Designing a nanobody against an AlpA family transcriptional regulator

The target is an AlpA family transcriptional regulator from Camelimonas, or possibly one domain of it.

Target sequence: MNHYEKIPQTKSERDVSAPACGAYAVRLPEAMRRTGLGRSTLYRAIAAGSLRSIKVGKCRLFRITDIEAFLEGSANG

Starting nanobody: QVQLVETGGGLVQPGGSLRLSCAASGFDFRYYLMGWARQVPGKGLEWVSYIDPLNETDYQDSVKGRFTISRDNAKSTVYLQMNSLKPEDTAVYYCATSDDGYYGYPAFDSWGQGTQVTVSS

Co-folded model of the target and the binder:
């Protein structure tokens, strides 16, 4: 760890980082669009433990990998 | 269309209690986050509390332990029980809803007309 890391603000305050593998997460409307599933279905899946979500600050997010795992589990059968 | 109608505001002495109600219609209430915000005189609009479809709740620090949010899905109504009221709680209280699970003023999509709460000797 070097001292350059502790000064996060720069002249360009739009911090557009390149995506990392598995770092993408989306909010509920995009999760609905990506899965083709409705609001009630996703909330029931969260409640049942079959769809993982995370809270970052005051925002509920769904990692893309967790959405994919949910869909793969639902397709089994 | 979304409609949110707040009731229960009024004048109360410091230390008193009020219960606000918000009747909702025009959407499937069971699967939307509901919340309360307030416009404090001389200040901007600030978030107070929310409750989501999983019954998870949170509160602004200044009201924790004094305010309780709840919902009744059968009546499509959200409540805010306000206890131990202080003069600084004087505000217009708005019921609000969000379609994406982000909480706070910028994320609320629909708002009621508000109800006045005045805490004064």
């Amino acid at each position: 760890m070097n001292h350059y890391e502790k000064i996060p603000q720069t002249k360009s305050e739009r911090d557009v980082s390149a995506p990392a593998c598995g770092a993408y997460a989306v909010r509920l409307p995009e999760a609905m669009r990506r899965t083709g599933l409705g609001r009630s279905t996703l909330y029931r899946a969260i409640a049942a433990g079959s769809l993982r979500s995370i809270k970052v600050g005051k925002c509920r997010l769904f990692r893309i990998t967790d959405i994919e795992a949910f869909l793969e589990g639902s397709a089994n059968g | 269309q979304v409609q949110l109608v707040e009731t229960g505001g009024g004048l109360v002495q410091p230390g008193g209690s009020l219960r606000l109600s918000c009747a909702a219609s025009g959407f499937d209430f069971r699967y939307y986050l509901m919340g309360w915000a307030r416009q404090v005189p001389g200040k901007g609009l600030e978030w107070v509390s929310y409750i989501d479809p999983l019954n998870e709740t949170d509160y602004q620090d200044s009201v924790k332990g004094r305010f309780t949010i709840s919902r009744d899905n059968a009546k499509s109504t959200v409540y805010l029980q306000m206890n131990s009221l202080k003069p600084e709680d004087t505000a217009v209280y708005y019921c609000a809803t969000s379609d994406d699970g982000y909480y706070g003023y910028p994320a609320f999509d629909s708002w009621g007309q508000g109800t006045q709460v005045t805490v004064s000797s």

The site is rich in positive charge. Target R39, S40 and Y43 lie on a helix, while K55, K58 and R60 lie along strands and a connecting loop. Numbering is sequential along each chain and follows no antibody scheme. Every structure and outcome here is computed, and none comes from a binding experiment.

1. Problem: Binder D58 in CDR2 forms a salt bridge with target K58. Would D58N outcompete the starting design? Solution: No, it is predicted to lose. N58 finds no steady partner, and binder W47, Y50 and L54 lose contact with target K58, K55 and A47, respectively. The negative charge probably helps seat this part of the nanobody.

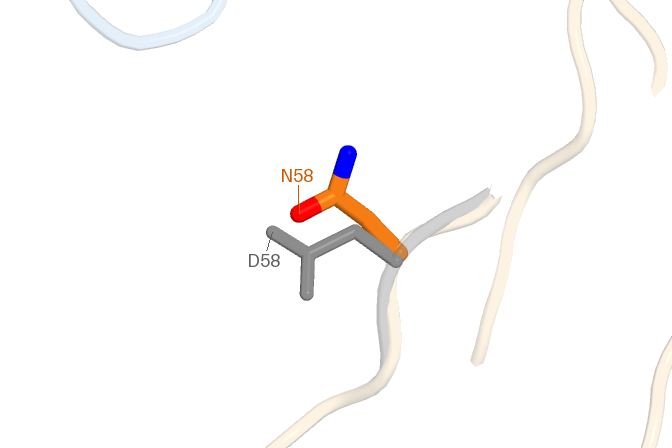
D58N is shown with the old side chain gray and the new one orange; target residues, otherwise blue, are too distant to appear. Each close-up shows one of several predicted models, with close polar atoms joined by dashes; a bond that most other predictions lack is treated as absent in the text.

2. Problem: In CDR3, binder D99 makes a backbone hydrogen bond to target R39, and binder Y102 rests against target C59. How would you characterise the binding outcome of D99N+Y102K? Solution: Predicted binding is impaired. The mutant cannot be placed reliably, so contacts offer no explanation, though a more positive loop may suit this basic site poorly.

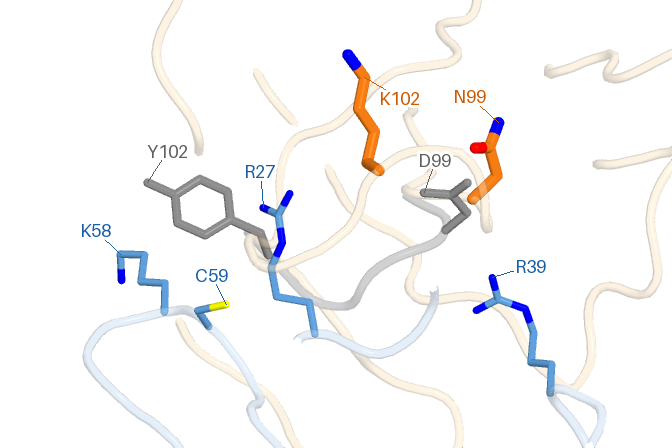
D99N+Y102K is shown with target R27, R39, K58 and C59.

3. Problem: Binder Y105 and P106 in CDR3 have no steady hold on the target. What would you anticipate from Y105V+P106D? Solution: A predicted improvement, making this the running best. The nanobody shifts, but neither new residue makes a lasting contact, so the cause is unclear.

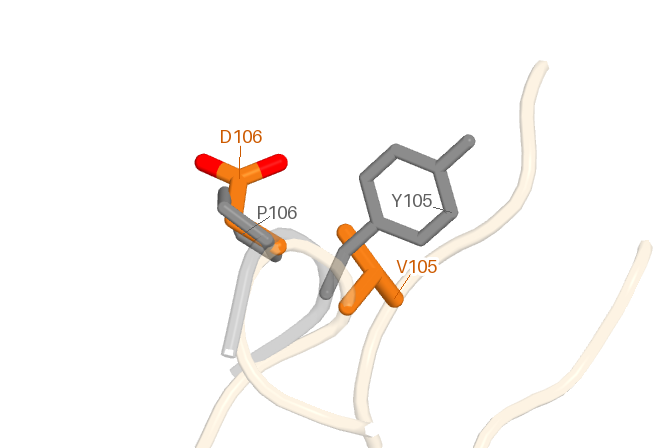
Y105V+P106D is shown with no target residue close enough to draw.

4. Problem: Binder Y31 in CDR1 lies against target R39, S40 and Y43, with a backbone hydrogen bond to R39. Would Y31W outcompete the running best? Solution: Yes, it is predicted to, and W31 is carried forward. It loses the hydrogen bond but extends the packing to target R44. As the pose shifts, binder D99 and D100 gain salt bridges to target K11. The larger ring probably covers the helix better.

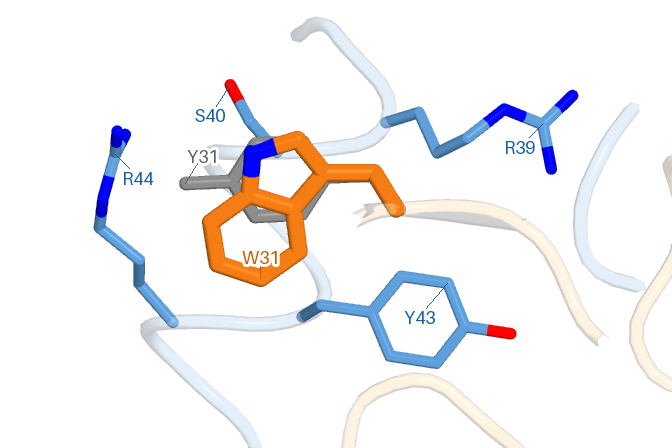
Y31W is shown with target R39, S40, Y43 and R44.

5. Problem: Binder Y50 in CDR2 hydrogen-bonds to target K55. How would you characterise binding after Y50E? Solution: It is greatly impaired in the prediction. Although glutamate could pair with lysine, E50 makes no steady contact. The nanobody moves, and its Y102 and W111 leave target K58 and I7, respectively. The aromatic ring may provide support that a flexible acid cannot.

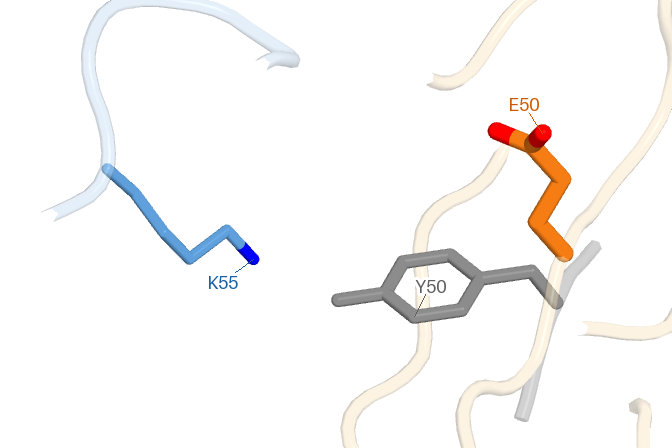
Y50E is shown with target K55.

6. Problem: In CDR3, binder D106 and A107 only graze target Q9 and K11, respectively. What would you anticipate from D106P+A107D? Solution: A steep predicted decline. D107 forms a salt bridge with target R14, which P106 brushes, but binder Y103 loses its backbone pairing with target K58. The new bridge may come at the cost of a useful loop shape.

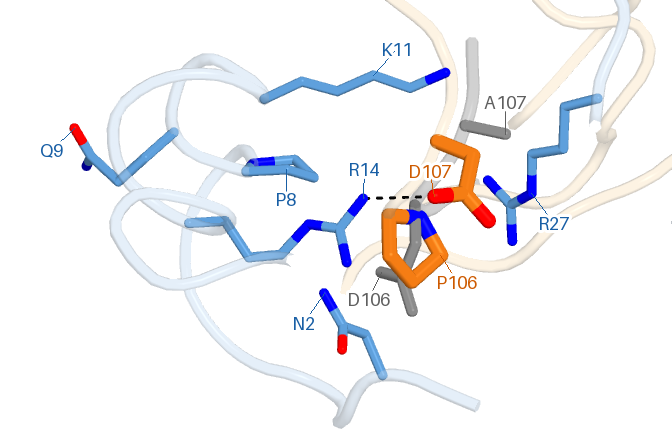
D106P+A107D is shown with target residues including Q9, K11 and R14.

7. Problem: In CDR3, binder D100 forms salt bridges with target K11 and R27 and touches P29, while binder G101 pairs backbones with target R60. Would D100Y+G101R outcompete the running best? Solution: No, it is predicted to lose heavily. In a shifted pose, Y100 lies against target R14, R27 and P29, and R101 merely skims R14. Backbone bonds to target R60 and K58 disappear. Removing an acid and adding a base probably works against this positive surface.

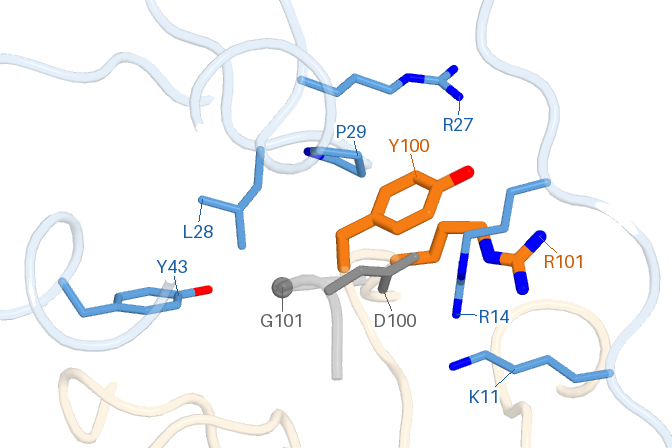
D100Y+G101R is shown with target residues including K11, R14, R27 and P29.

8. Problem: Binder G101 holds target R60 through its backbone alone. How would you characterise binding after G101D? Solution: Predicted binding improves, giving a new running best. D101 keeps the backbone bond and adds packing and a salt bridge with target R60, plus a hydrogen bond to target Y43. These gains apparently outweigh the bridges to target K11 lost as the pose shifts.

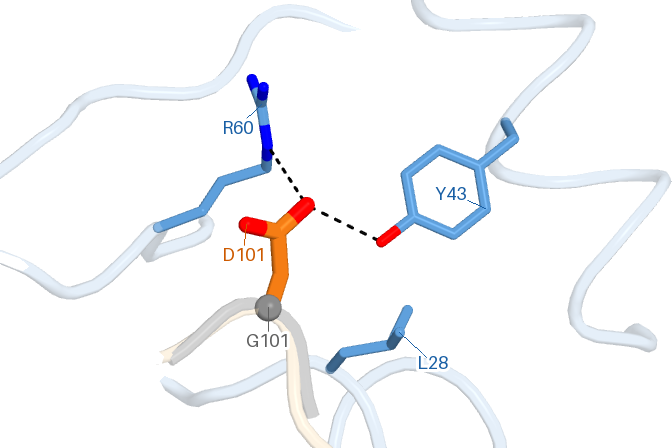
G101D is shown with target L28, Y43 and R60.

9. Problem: Binder W31 and P53 sit on the target helix, D101 grips target Y43 and R60, and Y102 meets target R27, K58 and C59. What would you anticipate from W31L+P53K+D101E+Y102F, which spans all three CDRs? Solution: A large predicted decline. No trustworthy arrangement of the complex emerges, and no single mutation can be blamed.

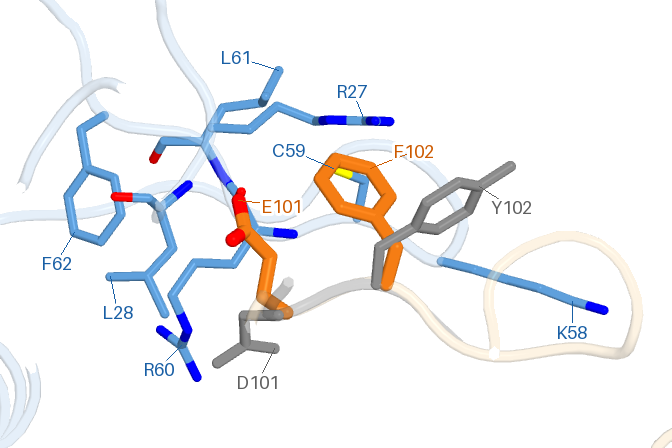
D101E+Y102F is shown with target residues including R27, K58, C59 and R60.

10. Problem: Binder W31 covers target R39, S40, Y43 and R44, while G104 in CDR3 has no steady partner. Would W31L+G104D outcompete the running best? Solution: No, it is expected to lose. D104 gains contact with target K58, but L31 reaches only target R39 and S40. Reduced helix coverage is the likelier cause, although the mutations are not separated.

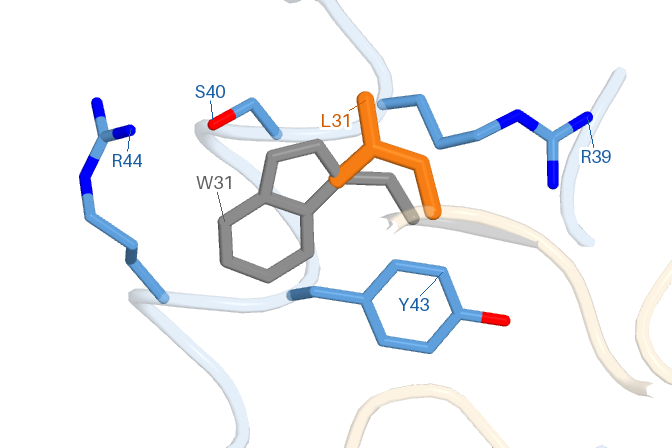
W31L is shown with target R39, S40, Y43 and R44.

11. Problem: Binder L54 in CDR2 touches target Y43, I46 and A47. In CDR3, Y103 lies against target K58 and pairs with its backbone, while binder G104 and A107 lack steady contacts. How would you characterise binding after L54I+Y103W+G104D+A107G? Solution: Predicted binding improves, and all four are carried forward. W103 keeps the backbone bond and spreads across target K55, K58, C59 and R60. D104 meets target K58, I54 loses target I46, and G107 grazes target K11, which gains bridges to binder D100 and D109. The broad tryptophan ring plausibly suits the long lysine and arginine stems, but its contribution is not isolated.

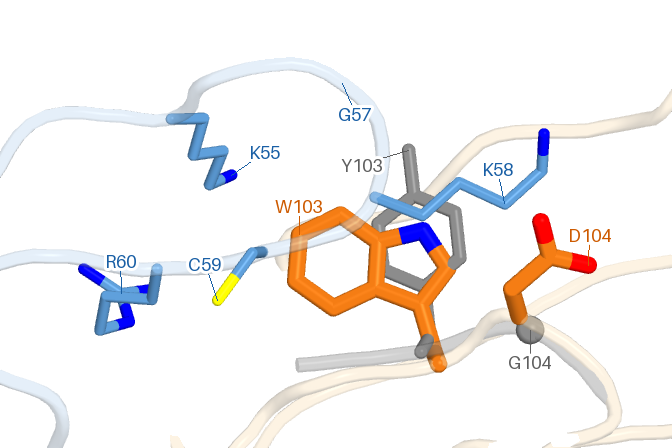
Y103W+G104D is shown with target K55, G57, K58, C59 and R60.

12. Problem: Binder D99 makes a backbone hydrogen bond to target R39. What would you anticipate from D99G? Solution: Essentially no predicted change, so D99 stays. Glycine preserves the bond, suggesting that the side chain matters little. Binder D100 and D109 lose their bridges to target K11 at no evident cost.

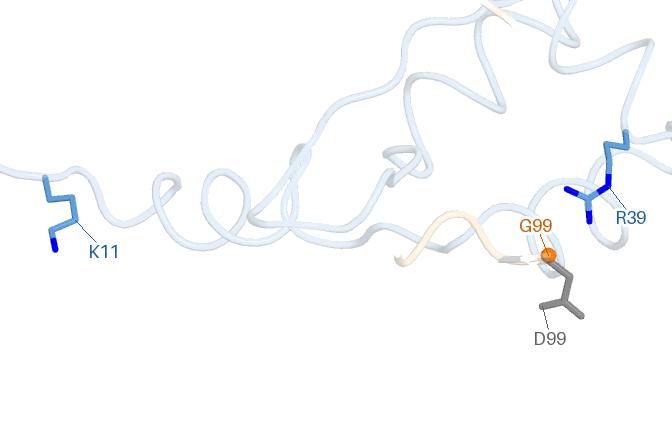
D99G is shown with target K11 and R39.

13. Problem: Binder I54 rests on target Y43 and A47. Would the reversion I54L outcompete the running best? Solution: Plausibly not; they are predicted to be evenly matched, and I54 stays. Leucine regains target I46, while binder D101 loses its packing against target Y43. Either hydrophobic side chain seems adequate.

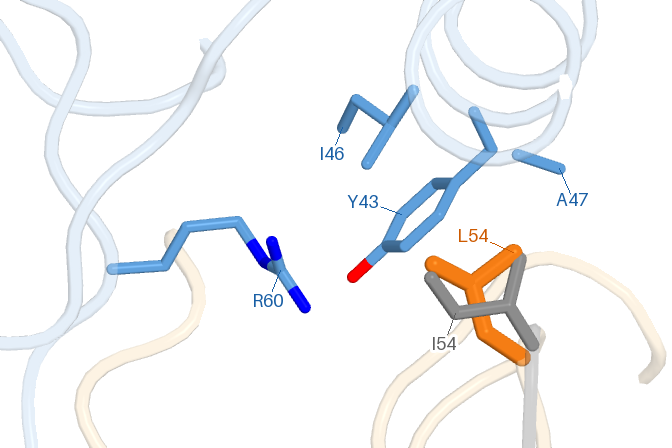
I54L is shown with target Y43, I46, A47 and R60.

14. Problem: Binder Y50 hydrogen-bonds to target K55, and binder D99 has a backbone bond to target R39. How would you characterise binding after Y50F+D99E? Solution: Predicted binding is about unchanged, and neither is kept. E99 retains the backbone bond, while F50 only brushes target K55. Taken with Y50E, this suggests that the ring matters more than its hydroxyl.

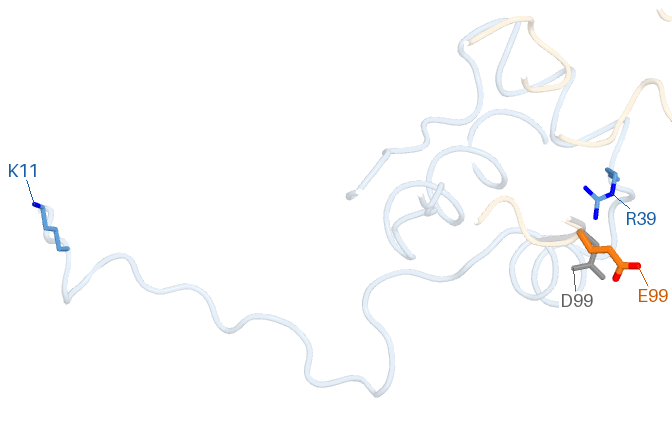
D99E is shown with target K11 and R39.

15. Problem: Binder P53 in CDR2 sits against target Y43, and binder D99 bonds to target R39. What would you anticipate from P53M+D99E? Solution: A sharp predicted decline. Both contacts survive, but binder I54 and D100 lose packing against target Y43 and R27, respectively. Since D99E is tolerated alongside Y50F, suspicion falls on P53M, perhaps because rigid proline shapes CDR2.

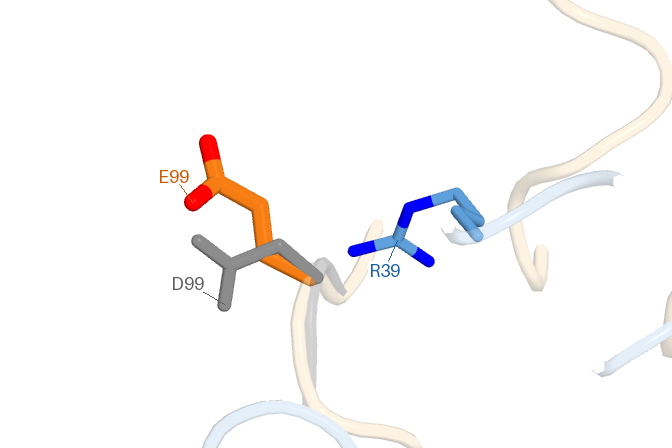
D99E is shown with target R39.

16. Problem: Binder Y32 in CDR1 leans on target R39. Would Y32F outcompete the running best? Solution: Plausibly not; the predictions are about level, and Y32 stays. F32 makes the same contact, so the hydroxyl appears dispensable.

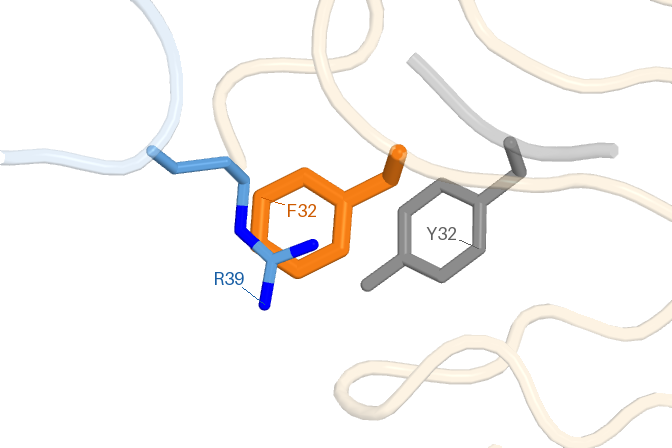
Y32F is shown with target R39.

17. Problem: Binder Y102 lies against target R27 and C59. How would you characterise binding after Y102N? Solution: Modelled binding is essentially unchanged, and Y102 stays. N102 only skims target R27, K58 and C59, and the bridges to target K11 lapse. This ring apparently contributes less than its contacts suggest.

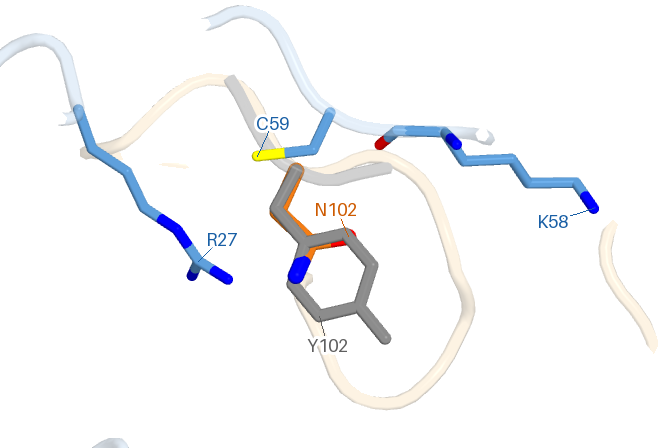
Y102N is shown with target R27, K58 and C59.

18. Problem: Binder F29 in CDR1 has no steady contact, W31 covers the target helix, W103 spans target K55, K58, C59 and R60, and D104 touches target K58. What would you anticipate from F29I+W31Y+W103Y+D104Y? Solution: A large predicted decline. The pose shifts, and I29 stays off the target. Y31 remains on the helix, hydrogen-bonding to target R39 and R44, while binder Y103 and Y104 reach only target K58. Losing both tryptophans may be costly, but the other mutations could also contribute.

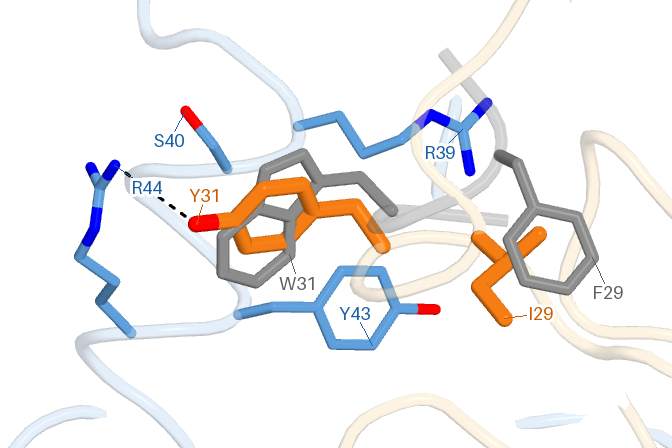
F29I+W31Y is shown with target R39, S40, Y43 and R44.

19. Problem: Binder Y32 and P53 rest on target R39 and Y43, respectively. Would Y32N+P53F outcompete the running best? Solution: No, it is predicted to lose. N32 hydrogen-bonds to target R39, and F53 touches target Y43 and I46. However, the nanobody shifts, and its W31, I54 and E56 lose contacts with target R39, Y43 and R60, respectively. Replacing proline may again unsettle CDR2, though Y32N could share the blame.

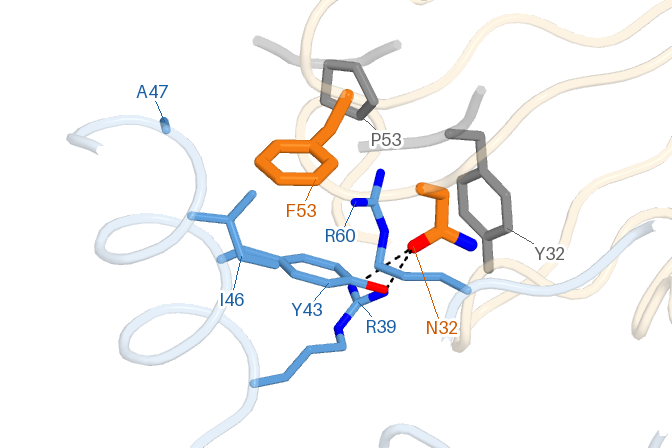
Y32N+P53F is shown with target R39, Y43, I46, A47 and R60.

The best design overall is mutant 11, which is predicted to bind far better than the start. It carries Y31W+L54I+G101D+Y103W+G104D+Y105V+P106D+A107G.

Final sequence: QVQLVETGGGLVQPGGSLRLSCAASGFDFRWYLMGWARQVPGKGLEWVSYIDPINETDYQDSVKGRFTISRDNAKSTVYLQMNSLKPEDTAVYYCATSDDDYWDVDGFDSWGQGTQVTVSS

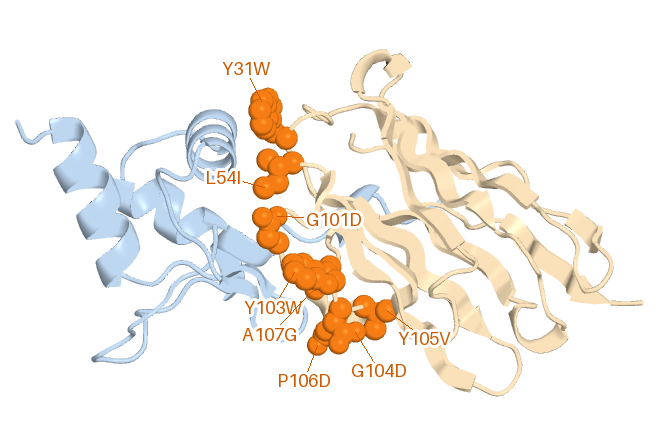
The final complex is shown with the target pale blue, the binder pale orange and the side chains that differ from the start as orange spheres.

What does this target want from a binder? The predictions favor broad aromatic rings and well-placed acids. The clearest cases are tryptophan at binder position 31, covering the target helix, and aspartate at 101, engaging target Y43 and R60. Tryptophan at 103, pairing backbones with target K58, also looks useful, though it is tested only in combinations. In CDR2, the predictions favor a ring at 50, proline at 53 and leucine or isoleucine at 54. Binder D52, E56 and D100 supply further salt bridges, while positions 32, 99 and 102 tolerate some change.

The predictions argue against neutralising binder D58, and against mutants that shrink W31, replace P53 or add positive charge to CDR3. Negative charge alone is not enough, as Y50E shows. An acid seems most useful where it reaches a partner while preserving the ring packing and backbone bonds around it.